User: The target is ribosomal RNA small subunit methyltransferase E from Bacteroidota.

Target sequence: MQLFYQPDIDDSQSEVHFDKEESRHLIRVLRKKVGDSLSVTDGKGGLFTVEVTLADDKRSQGRIVRVSKQAKPDATLEIGIAPTKLNDRMEWFLEKSTEIGIHTISPIICDRSERRILKLARMERIIVSAAKQSLKHIFPKIQDQLSFEEYIKKDWPVNTQLFIAHCGESPRKLLNDQLQTGRPVVVLIGPEGDFTPKEVDLALKVGFEPVSLGKSRLRTETAGIVACHLFNLANP

Starting minibinder: MLTAEELIEVYEYIAELAQELAEEFEEFAKNFRAYVQTKDGGLRRHLRRYLKFLMRDIVRHKRILMRDMRRGEKELMKYLA

Predicted starting complex, target first:
């Protein structure tokens, strides 16, 4: 199954256009002809069944013949994650978290972060590609980066569970045991050098709860994936 | 504050985004020429709608480029201060 992505598709009009790259793909790779069906998503829960009306390898056109809408979930996962030192590790996280299931990715610049700027347009493309390949209809969003302090001081919705995953000496409850079905969740994942004690204290003061992801010490990108998996197990 | 190498990386990346946008304008211009030159009413109507579709995509990609340019400019001015 091939999924096309058009964020600006308008369900008030039946007409759908395909750009040069999309047209070449549907004609030359998918071998579509007039009368054949395609799937298009807006990445916002919409799934549009489109019948090809003009099969042109540069300017194909179709007609919307069915629209279905996926309801926005009550339980959402936002991960505030320190950018990894190596870009390919951050890109791996984007790809795999999208496949597993995540709703918002928020880069946070921490005291111990080595990489302090991201190529957001490139990261957005990675998310779109992964979402199309895993047939998602609601695409994850990556936010512009914020400092740690700016991020944790955001106004969170009242029922949001707020967690900080770090490697401290204090006893900590497992994230798996703390996740409650049906609630929005934010999990903070630190850089390779972990959060500083000052960062942890600040997060606790504003309502984040310290958690463990298990016994093993995990790389930043791996910790992010574990958090995604645990969230999705708690919200099947 | 970004290092000099990080700033170079940012502007190389912005150049990539700008090149992609330029390619979209080239495609727009090609289709606009076809729209102006065609005598076929059906093709003209199709191209008219297609041009509007292309411009919507261009505007969205311009906003993305402008976002990253503003971030780059802010960091550049700090570095040059």
């Amino acid at each position: 199954m091939q999924l096309f992505y058009q964020p600006d598709i308008d369900d008030s009009q039946s007409e759908v256009h395909f750009d040069k790259e999309e047209s070449r793909h549907l004609i030359r790779v998918l071998r579509k002809k007039v009368g054949d069906s395609l799937s298009v998503t807006d990445g916002k829960g919409g799934l549009f069944t489109v019948e090809v009306t003009l099969a042109d390898d540069k300017r194909s056109q179709g007609r919307i013949v069915r629209v279905s809408k996926q309801a926005k979930p009550d339980a959402t996962l936002e991960i505030g994650i320190a950018p990894t030192k190596l870009n390919d590790r951050m890109e791996w996280f984007l790809e795999k978290s999208t496949e597993i299931g995540i709703h918002t990715i928020s880069p946070i610049i921490c005291d111990r972060s080595e990489r302090r700027i991201l190529k957001l347009a490139r990261m957005e493309r990675i998310i779109v590609s992964a979402a199309k390949q895993s047939l998602k209809h609601i695409f994850p969003k990556i936010q512009d980066q914020l400092s740690f302090e700016e991020y944790i001081k955001k106004d969170w919705p009242v029922n949001t569970q707020l967690f900080i995953a770090h490697c401290g000496e204090s006893p900590r409850k497992l994230l798996n045991d703390q996740l409650q079905t049906g609630r929005p969740v934010v999990v903070l994942i630190g850089p390779e050098g972990d959060f500083t004690p000052k960062e942890v204290d600040l997060a606790l003061k504003v309502g984040f709860e310290p958690v463990s992801l298990g016994k093993s010490r995990l790389r930043t990108e791996t910790a992010g994936i574990v958090a995604c998996h645990l969230f999705n197990l708690a919200n099947p | 504050m970004l290092t000099a190498e990080e700033l170079i990386e940012v502007y190389e990346y912005i150049a990539e985004l700008a090149q992609e946008l330029a390619e979209e304008f080239e495609e727009f211009a090609k289709n606009f020429r076809a729209y102006v030159q065609t005598k076929d009413g059906g093709l003209r109507r199709h191209l008219r709608r297609y041009l509007k579709f292309l411009m919507r995509d261009i505007v969205r990609h311009k906003r993305i480029l402008m976002r990253d340019m503003r971030r780059g400019e802010k960091e550049l001015m700090k570095y040059l201060a």

Advisor: Every structure and effect on binding here is a model's prediction, with no assay behind it.

User: The first variant changes binder glutamate 9 to tyrosine and phenylalanine 53 to serine. Glu9 forms a salt bridge with target Arg115, and Phe53 rests against target His17, Phe18 and Asp19. Does it bind better or worse?

Advisor: Far worse; predicted binding drops, and the binder has no reliable placement. Losing either the charge pair or the broad aromatic contact could be responsible. The starting sequence remains the working design.

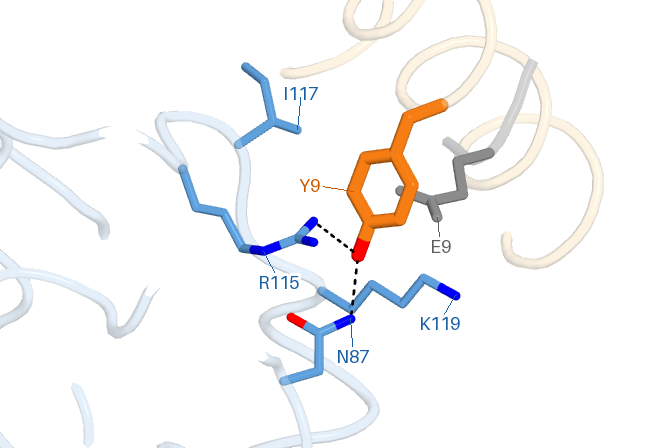
Glutamate 9 to tyrosine, with the old side chain gray, the new one orange, and target residues including Arg115 and Ile117 blue. In every panel, a dashed line is a polar contact in that particular model; the description keeps to bonds found in a majority of the models.

User: Take glutamate 9 to arginine with glutamate 27 to aspartate. Glu9 pairs with target Arg115, while Glu27 lies against target Lys20. Would that improve the binder?

Advisor: Probably not; it looks far worse in the prediction, which settles on no clear pose. Arginine may repel target Arg115, though the shorter aspartate could also contribute.

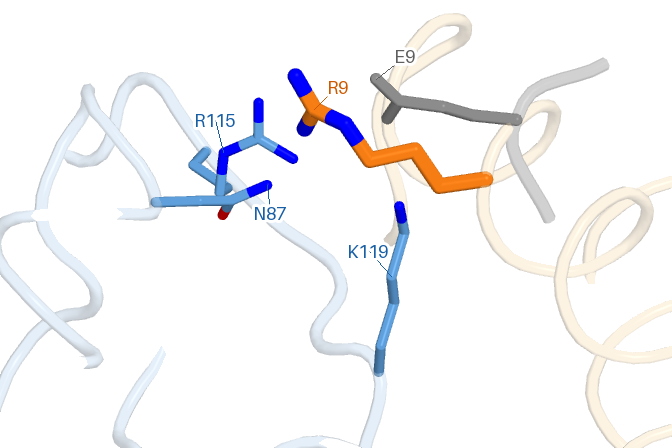
Glutamate 9 to arginine, overlaid on the working design's pose near target Arg115 and Lys119.

User: Next are tyrosine 13 to phenylalanine and arginine 71 to leucine. Tyr13 touches target Lys119 and hydrogen-bonds to the backbone of Leu120 and Ala121. Arg71 touches target Leu120, pairs with Asp144, and hydrogen-bonds to Gln145 and the Leu118 backbone. What happens to affinity?

Advisor: Predicted affinity falls sharply, and the new contacts are uncertain. Leucine cannot replace arginine's polar bonds, a plausible cost, but the two changes aren't separated here.

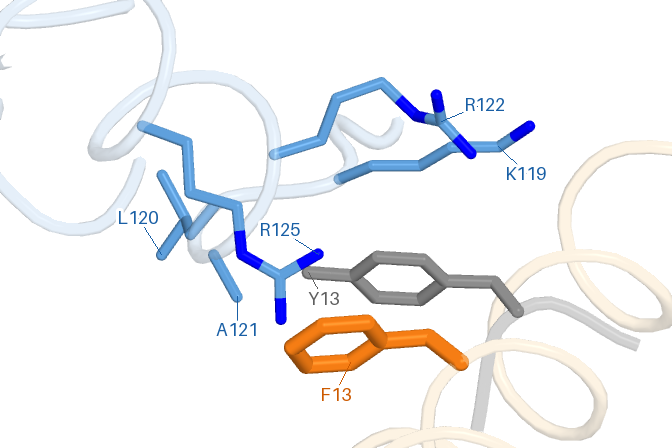
Tyrosine 13 to phenylalanine, overlaid on the working design's pose near target Lys119, Leu120 and Ala121.

User: Consider glutamate 16 to tryptophan with arginine 71 to phenylalanine. Glu16 has no consistent partner, while Arg71 has its network around target Asp144. Does this variant lose affinity?

Advisor: Yes, it is predicted to lose affinity. No dependable pose emerges, but an aromatic ring is probably a poor substitute for arginine's charge and hydrogen bonds.

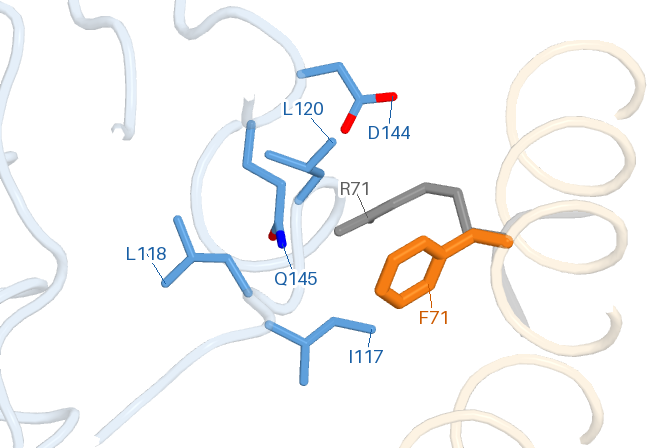
Arginine 71 to phenylalanine, superimposed on the working design's pose beside target Leu120, Asp144 and Gln145.

User: Tell me what arginine 60 to leucine with aspartate 68 to methionine does. Arg60 touches target Pro7 and pairs with Asp8; Asp68 only grazes target Leu120 and Ala121.

Advisor: It greatly lowers computed affinity, leaving the binder's position unclear. Leucine cannot form the salt bridge to that target loop, which may account for some of the loss.

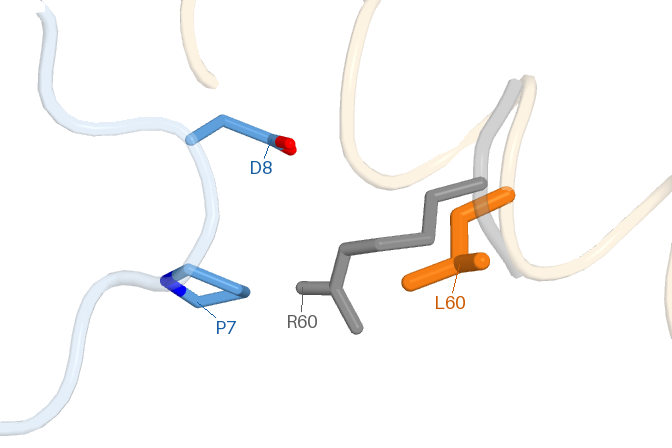
Arginine 60 to leucine, overlaid on the working design's pose beside target Pro7 and Asp8.

User: I'm weighing tyrosine 13 to aspartate with leucine 47 to glutamate. Tyr13 meets target Lys119 through Ala121, and Leu47 leans on target Arg59. Better or worse?

Advisor: Much worse; modelled binding drops, with no trustworthy pose. Both acids would lie near positive target residues, so charge alone seems unable to replace the original packing.

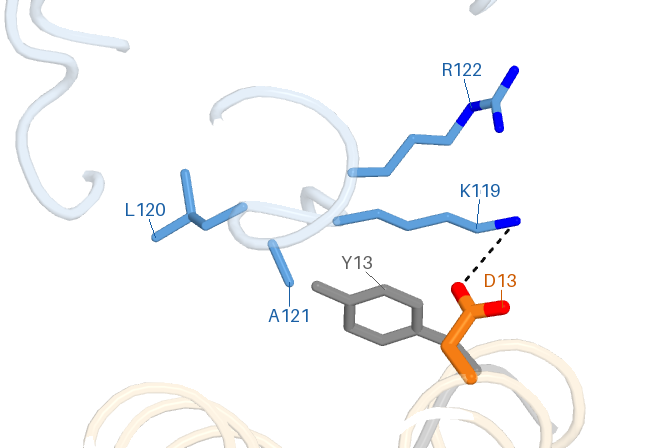
Tyrosine 13 to aspartate, with target Lys119 through Arg122.

User: Would tyrosine 50 to asparagine with arginine 56 to histidine help? Tyr50 sits against target His17, Asp19 and Arg59 and hydrogen-bonds to the Lys58 backbone. Arg56 touches target Asp8.

Advisor: Probably not; predicted binding looks far weaker, and the arrangement is unresolved. Both replacements are shorter and may fail to reach those partners.

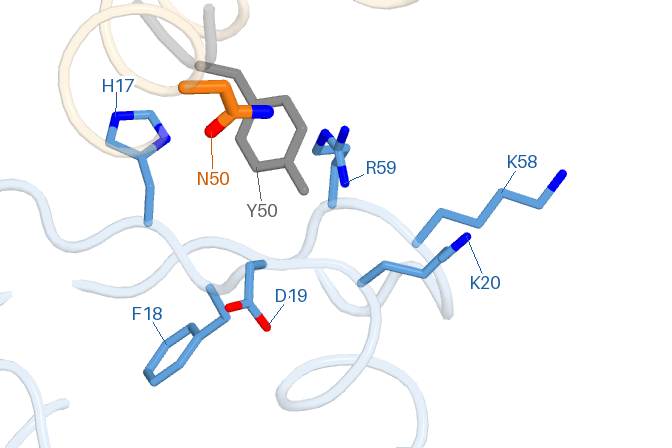
Tyrosine 50 to asparagine, among target His17, Asp19, Lys58 and Arg59.

User: What do phenylalanine 53 to leucine and arginine 71 to leucine do to affinity? Phe53 covers target His17 through Asp19, and Arg71 bonds to target Leu118, Asp144 and Gln145.

Advisor: They are predicted to lower it steeply, without a credible pose. Leucine offers neither a flat ring nor a charged tip, so either change could be costly.

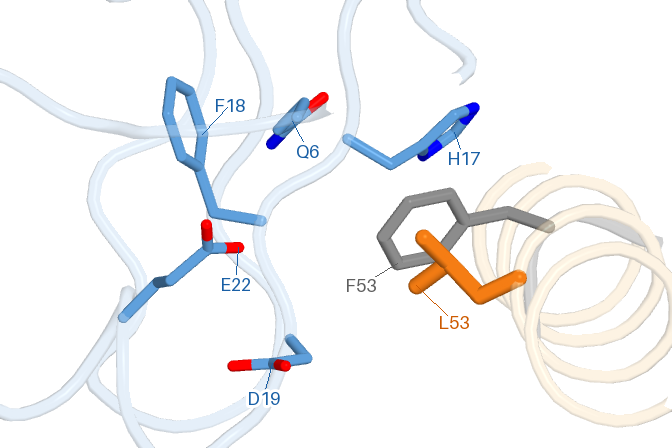
Phenylalanine 53 to leucine, superimposed on the working design's pose near target His17, Phe18 and Asp19.

User: Now alanine 34 to glutamate with aspartate 57 to lysine. Ala34 has no regular contact, and Asp57 sits near the similarly charged target Asp19. Is affinity lost?

Advisor: No, predicted affinity rises greatly. Binder Glu34 forms a salt bridge with target Arg59, and binder Lys57 forms one with target Asp19. Adding one attraction and turning a repulsion into another likely explains the gain, though their shares are unknown. Both changes enter the working design.

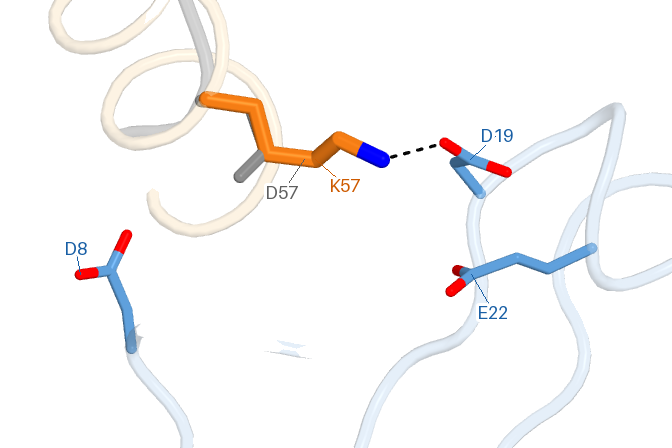
Aspartate 57 to lysine, with target Asp8, Asp19 and Glu22.

User: Tell me the effect of glutamate 6 to lysine with tyrosine 50 to tryptophan. Glu6 brushes target Glu114; Tyr50 contacts target His17, Asp19, Arg59 and the Lys58 backbone.

Advisor: Computed affinity falls a long way. Binder Lys6 finds no stable partner, and Trp50 touches target His17, Phe18 and Arg59 without the backbone bond, suggesting the larger ring fits poorly. Contacts shift elsewhere too: binder Glu9 loses a salt bridge to target Lys119, and the target's Leu120 backbone bonds to binder Asp68 instead of Tyr13.

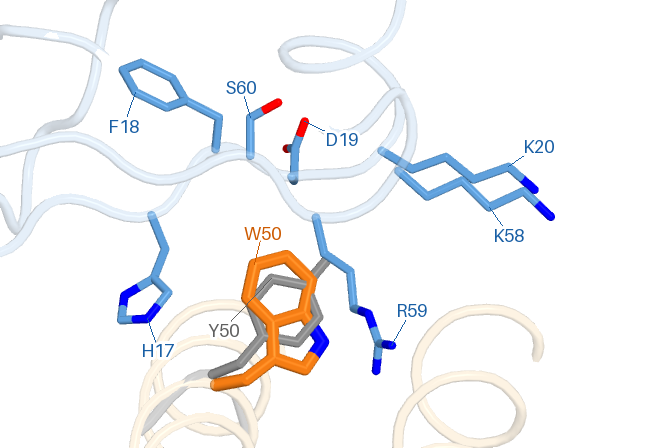
Tyrosine 50 to tryptophan, among target His17, Phe18, Lys58 and Arg59.

User: I'm considering glutamate 34 to methionine with tyrosine 50 to phenylalanine. Glu34 pairs with target Arg59, and Tyr50 bonds to the neighbouring Lys58 backbone. Is that better or worse than the working design?

Advisor: Far worse for predicted binding, with no convincing placement. Removing both the charge and the hydroxyl probably loosens the hold on this target loop.

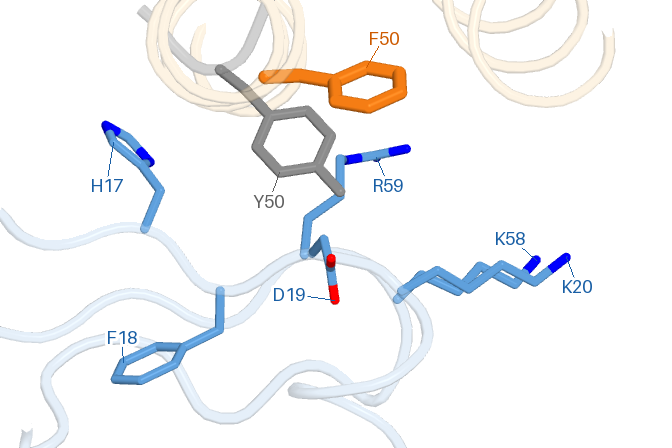
Tyrosine 50 to phenylalanine, overlaid on the working design's pose near target Lys58 and Arg59.

User: Would tyrosine 13 to tryptophan with arginine 67 to valine be an improvement? Tyr13 meets target Lys119 through Ala121; Arg67 touches target Leu120 and pairs with Glu124.

Advisor: Probably not; modelled binding is much poorer, and the contacts can't be assigned. Tryptophan may crowd the start of the target helix, while valine cannot keep the salt bridge.

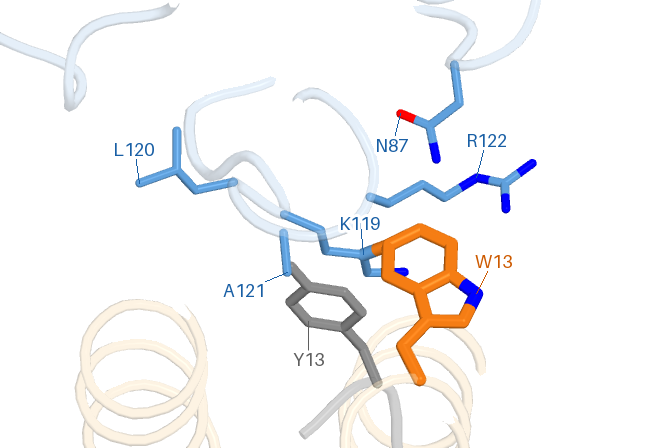
Tyrosine 13 to tryptophan, with target Asn87 and Lys119 through Arg122.

User: What does tyrosine 13 to phenylalanine with aspartate 68 to glutamate do? Tyr13 touches target Lys119 and bonds to the Leu120 and Ala121 backbone. Asp68 skims target Leu118, Leu120 and Ala121.

Advisor: It raises predicted affinity. Phe13 nestles against target Lys119, Ala121 and Arg122, while Glu68 touches target Ala121 and hydrogen-bonds to its backbone. The longer acid may take over bonding from the lost hydroxyl. Phenylalanine is evidently acceptable here, which hints that its earlier setback owed more to losing binder Arg71 or lacking Glu68. Both changes join the working design.

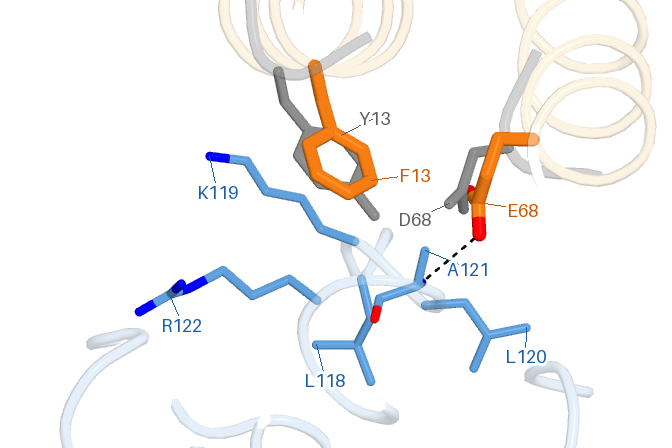
Tyrosine 13 to phenylalanine and aspartate 68 to glutamate, with target Leu118 through Arg122.

User: Does phenylalanine 13 to isoleucine with glutamate 68 to lysine lose affinity? Both current residues contact target Ala121, with Glu68 bonding to its backbone.

Advisor: Yes, a large loss is predicted, and no pose is reliable. Lysine cannot accept a backbone hydrogen bond, and branched isoleucine may cover less surface than the ring.

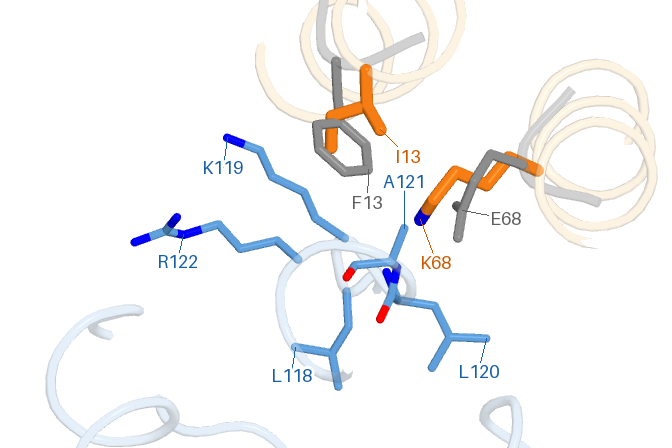
Phenylalanine 13 to isoleucine and glutamate 68 to lysine, overlaid on the working design's pose near target Leu118 through Arg122.

User: Tell me what leucine 2 to alanine with arginine 49 to glycine does. Leu2 touches target Arg116 and Ile117, and Arg49 forms a salt bridge with target Glu15.

Advisor: It raises computed affinity. Ala2 still touches target Ile117, while Gly49 loses the bridge and just brushes target His17. Elsewhere, binder Glu6 gains a salt bridge with target Arg115, and binder Glu75 meets target Ile117. A smaller residue 2 may let that loop settle closer, but the contacts suggest no benefit from glycine itself. The working design takes both changes.

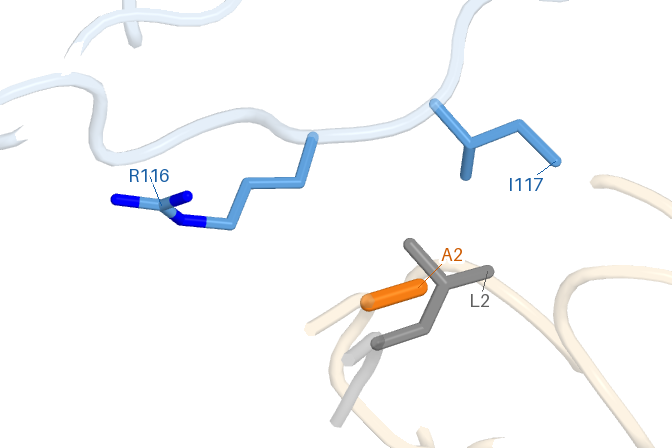
Leucine 2 to alanine, beside target Arg116 and Ile117.

User: I'm deciding about alanine 2 to tyrosine with glutamate 68 to methionine. Ala2 touches target Ile117; Glu68 lies against target Leu120 and Ala121, bonding to the latter's backbone. Better or worse?

Advisor: Far worse; expected binding drops. Tyr2 contacts target Arg116 and Ile117 and bonds to the Arg116 backbone, but binder Glu6 loses its bonds to that loop. Met68 only grazes target Leu118. The lost polar contacts probably outweigh what tyrosine adds.

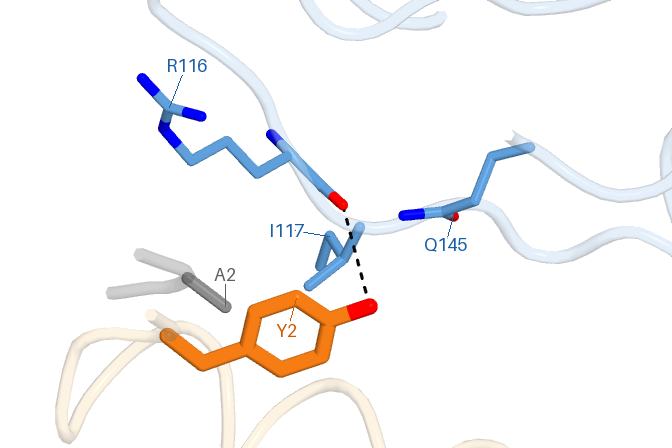
Alanine 2 to tyrosine, with target Arg116, Ile117 and Gln145.

User: Would glutamate 20 to leucine with glutamate 68 to aspartate make the binder better? Glu20 pairs with target Arg125, and Glu68 holds target Leu120 and Ala121.

Advisor: Probably not; predicted binding looks worse. Leu20 scarcely reaches target Arg125, which pairs with binder Glu16 instead. Asp68 bonds to the backbone of target Leu120 and Ala121 but lacks glutamate's packing, and binder Arg71 loses its bond to target Gln145. Either change could explain the decline.

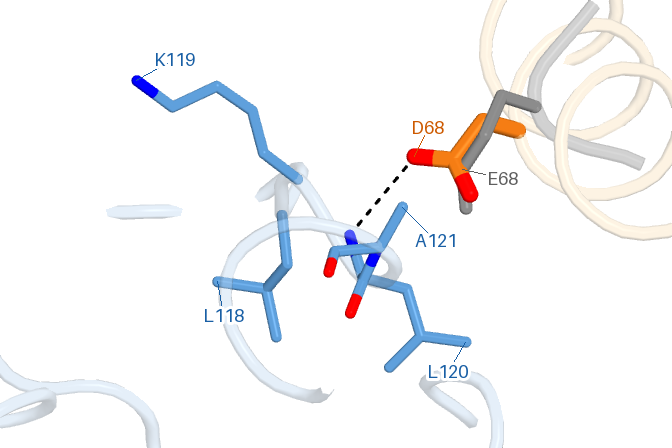
Glutamate 68 to aspartate, with target Leu118 through Ala121.

User: Which design comes out best overall?

Advisor: The working design with Ala2, Phe13, Glu34, Gly49, Lys57 and Glu68. It is predicted to bind far better than the start, with a confidently modelled interface.

Final sequence: MATAEELIEVYEFIAELAQELAEEFEEFAKNFREYVQTKDGGLRRHLRGYLKFLMRKIVRHKRILMREMRRGEKELMKYLA

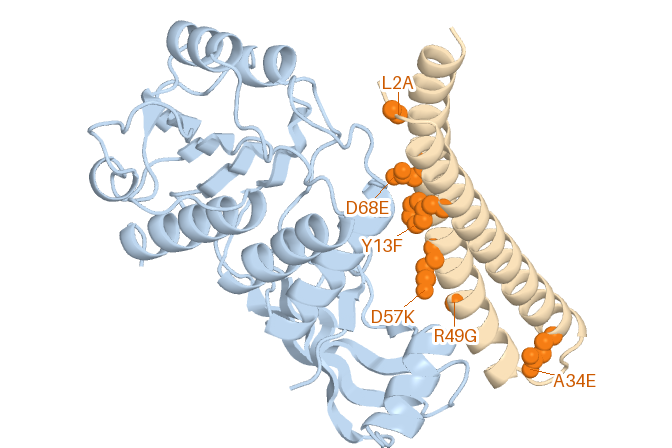
The final complex, with the target pale blue, the binder pale orange, and side chains that differ from the start as orange spheres.

User: What does this target want from a binder?

Advisor: The predictions favor matched charges. Glutamates at 6, 9, 20 and 34 on the binder's first helix meet target Arg115, Arg125 and Arg59. On its second helix, Lys57, Arg60, Arg67 and Arg71 meet target Asp19, Asp8, Glu124 and Asp144, respectively.

They also favor binder Tyr50 and Phe53 over target His17 through Asp19, with the tyrosine bonding to the Lys58 backbone. Around target Ala121, they prefer a phenyl ring at binder position 13 together with glutamate at 68. Small residues at binder positions 2 and 49 do well as a pair.

The predictions argue against placing like charges together, shrinking or enlarging those three rings, and putting hydrophobic residues in place of the salt-bridging arginines at 60, 67 and 71 or the acid at 68. Because every variant carries two changes, each single-position preference remains an inference.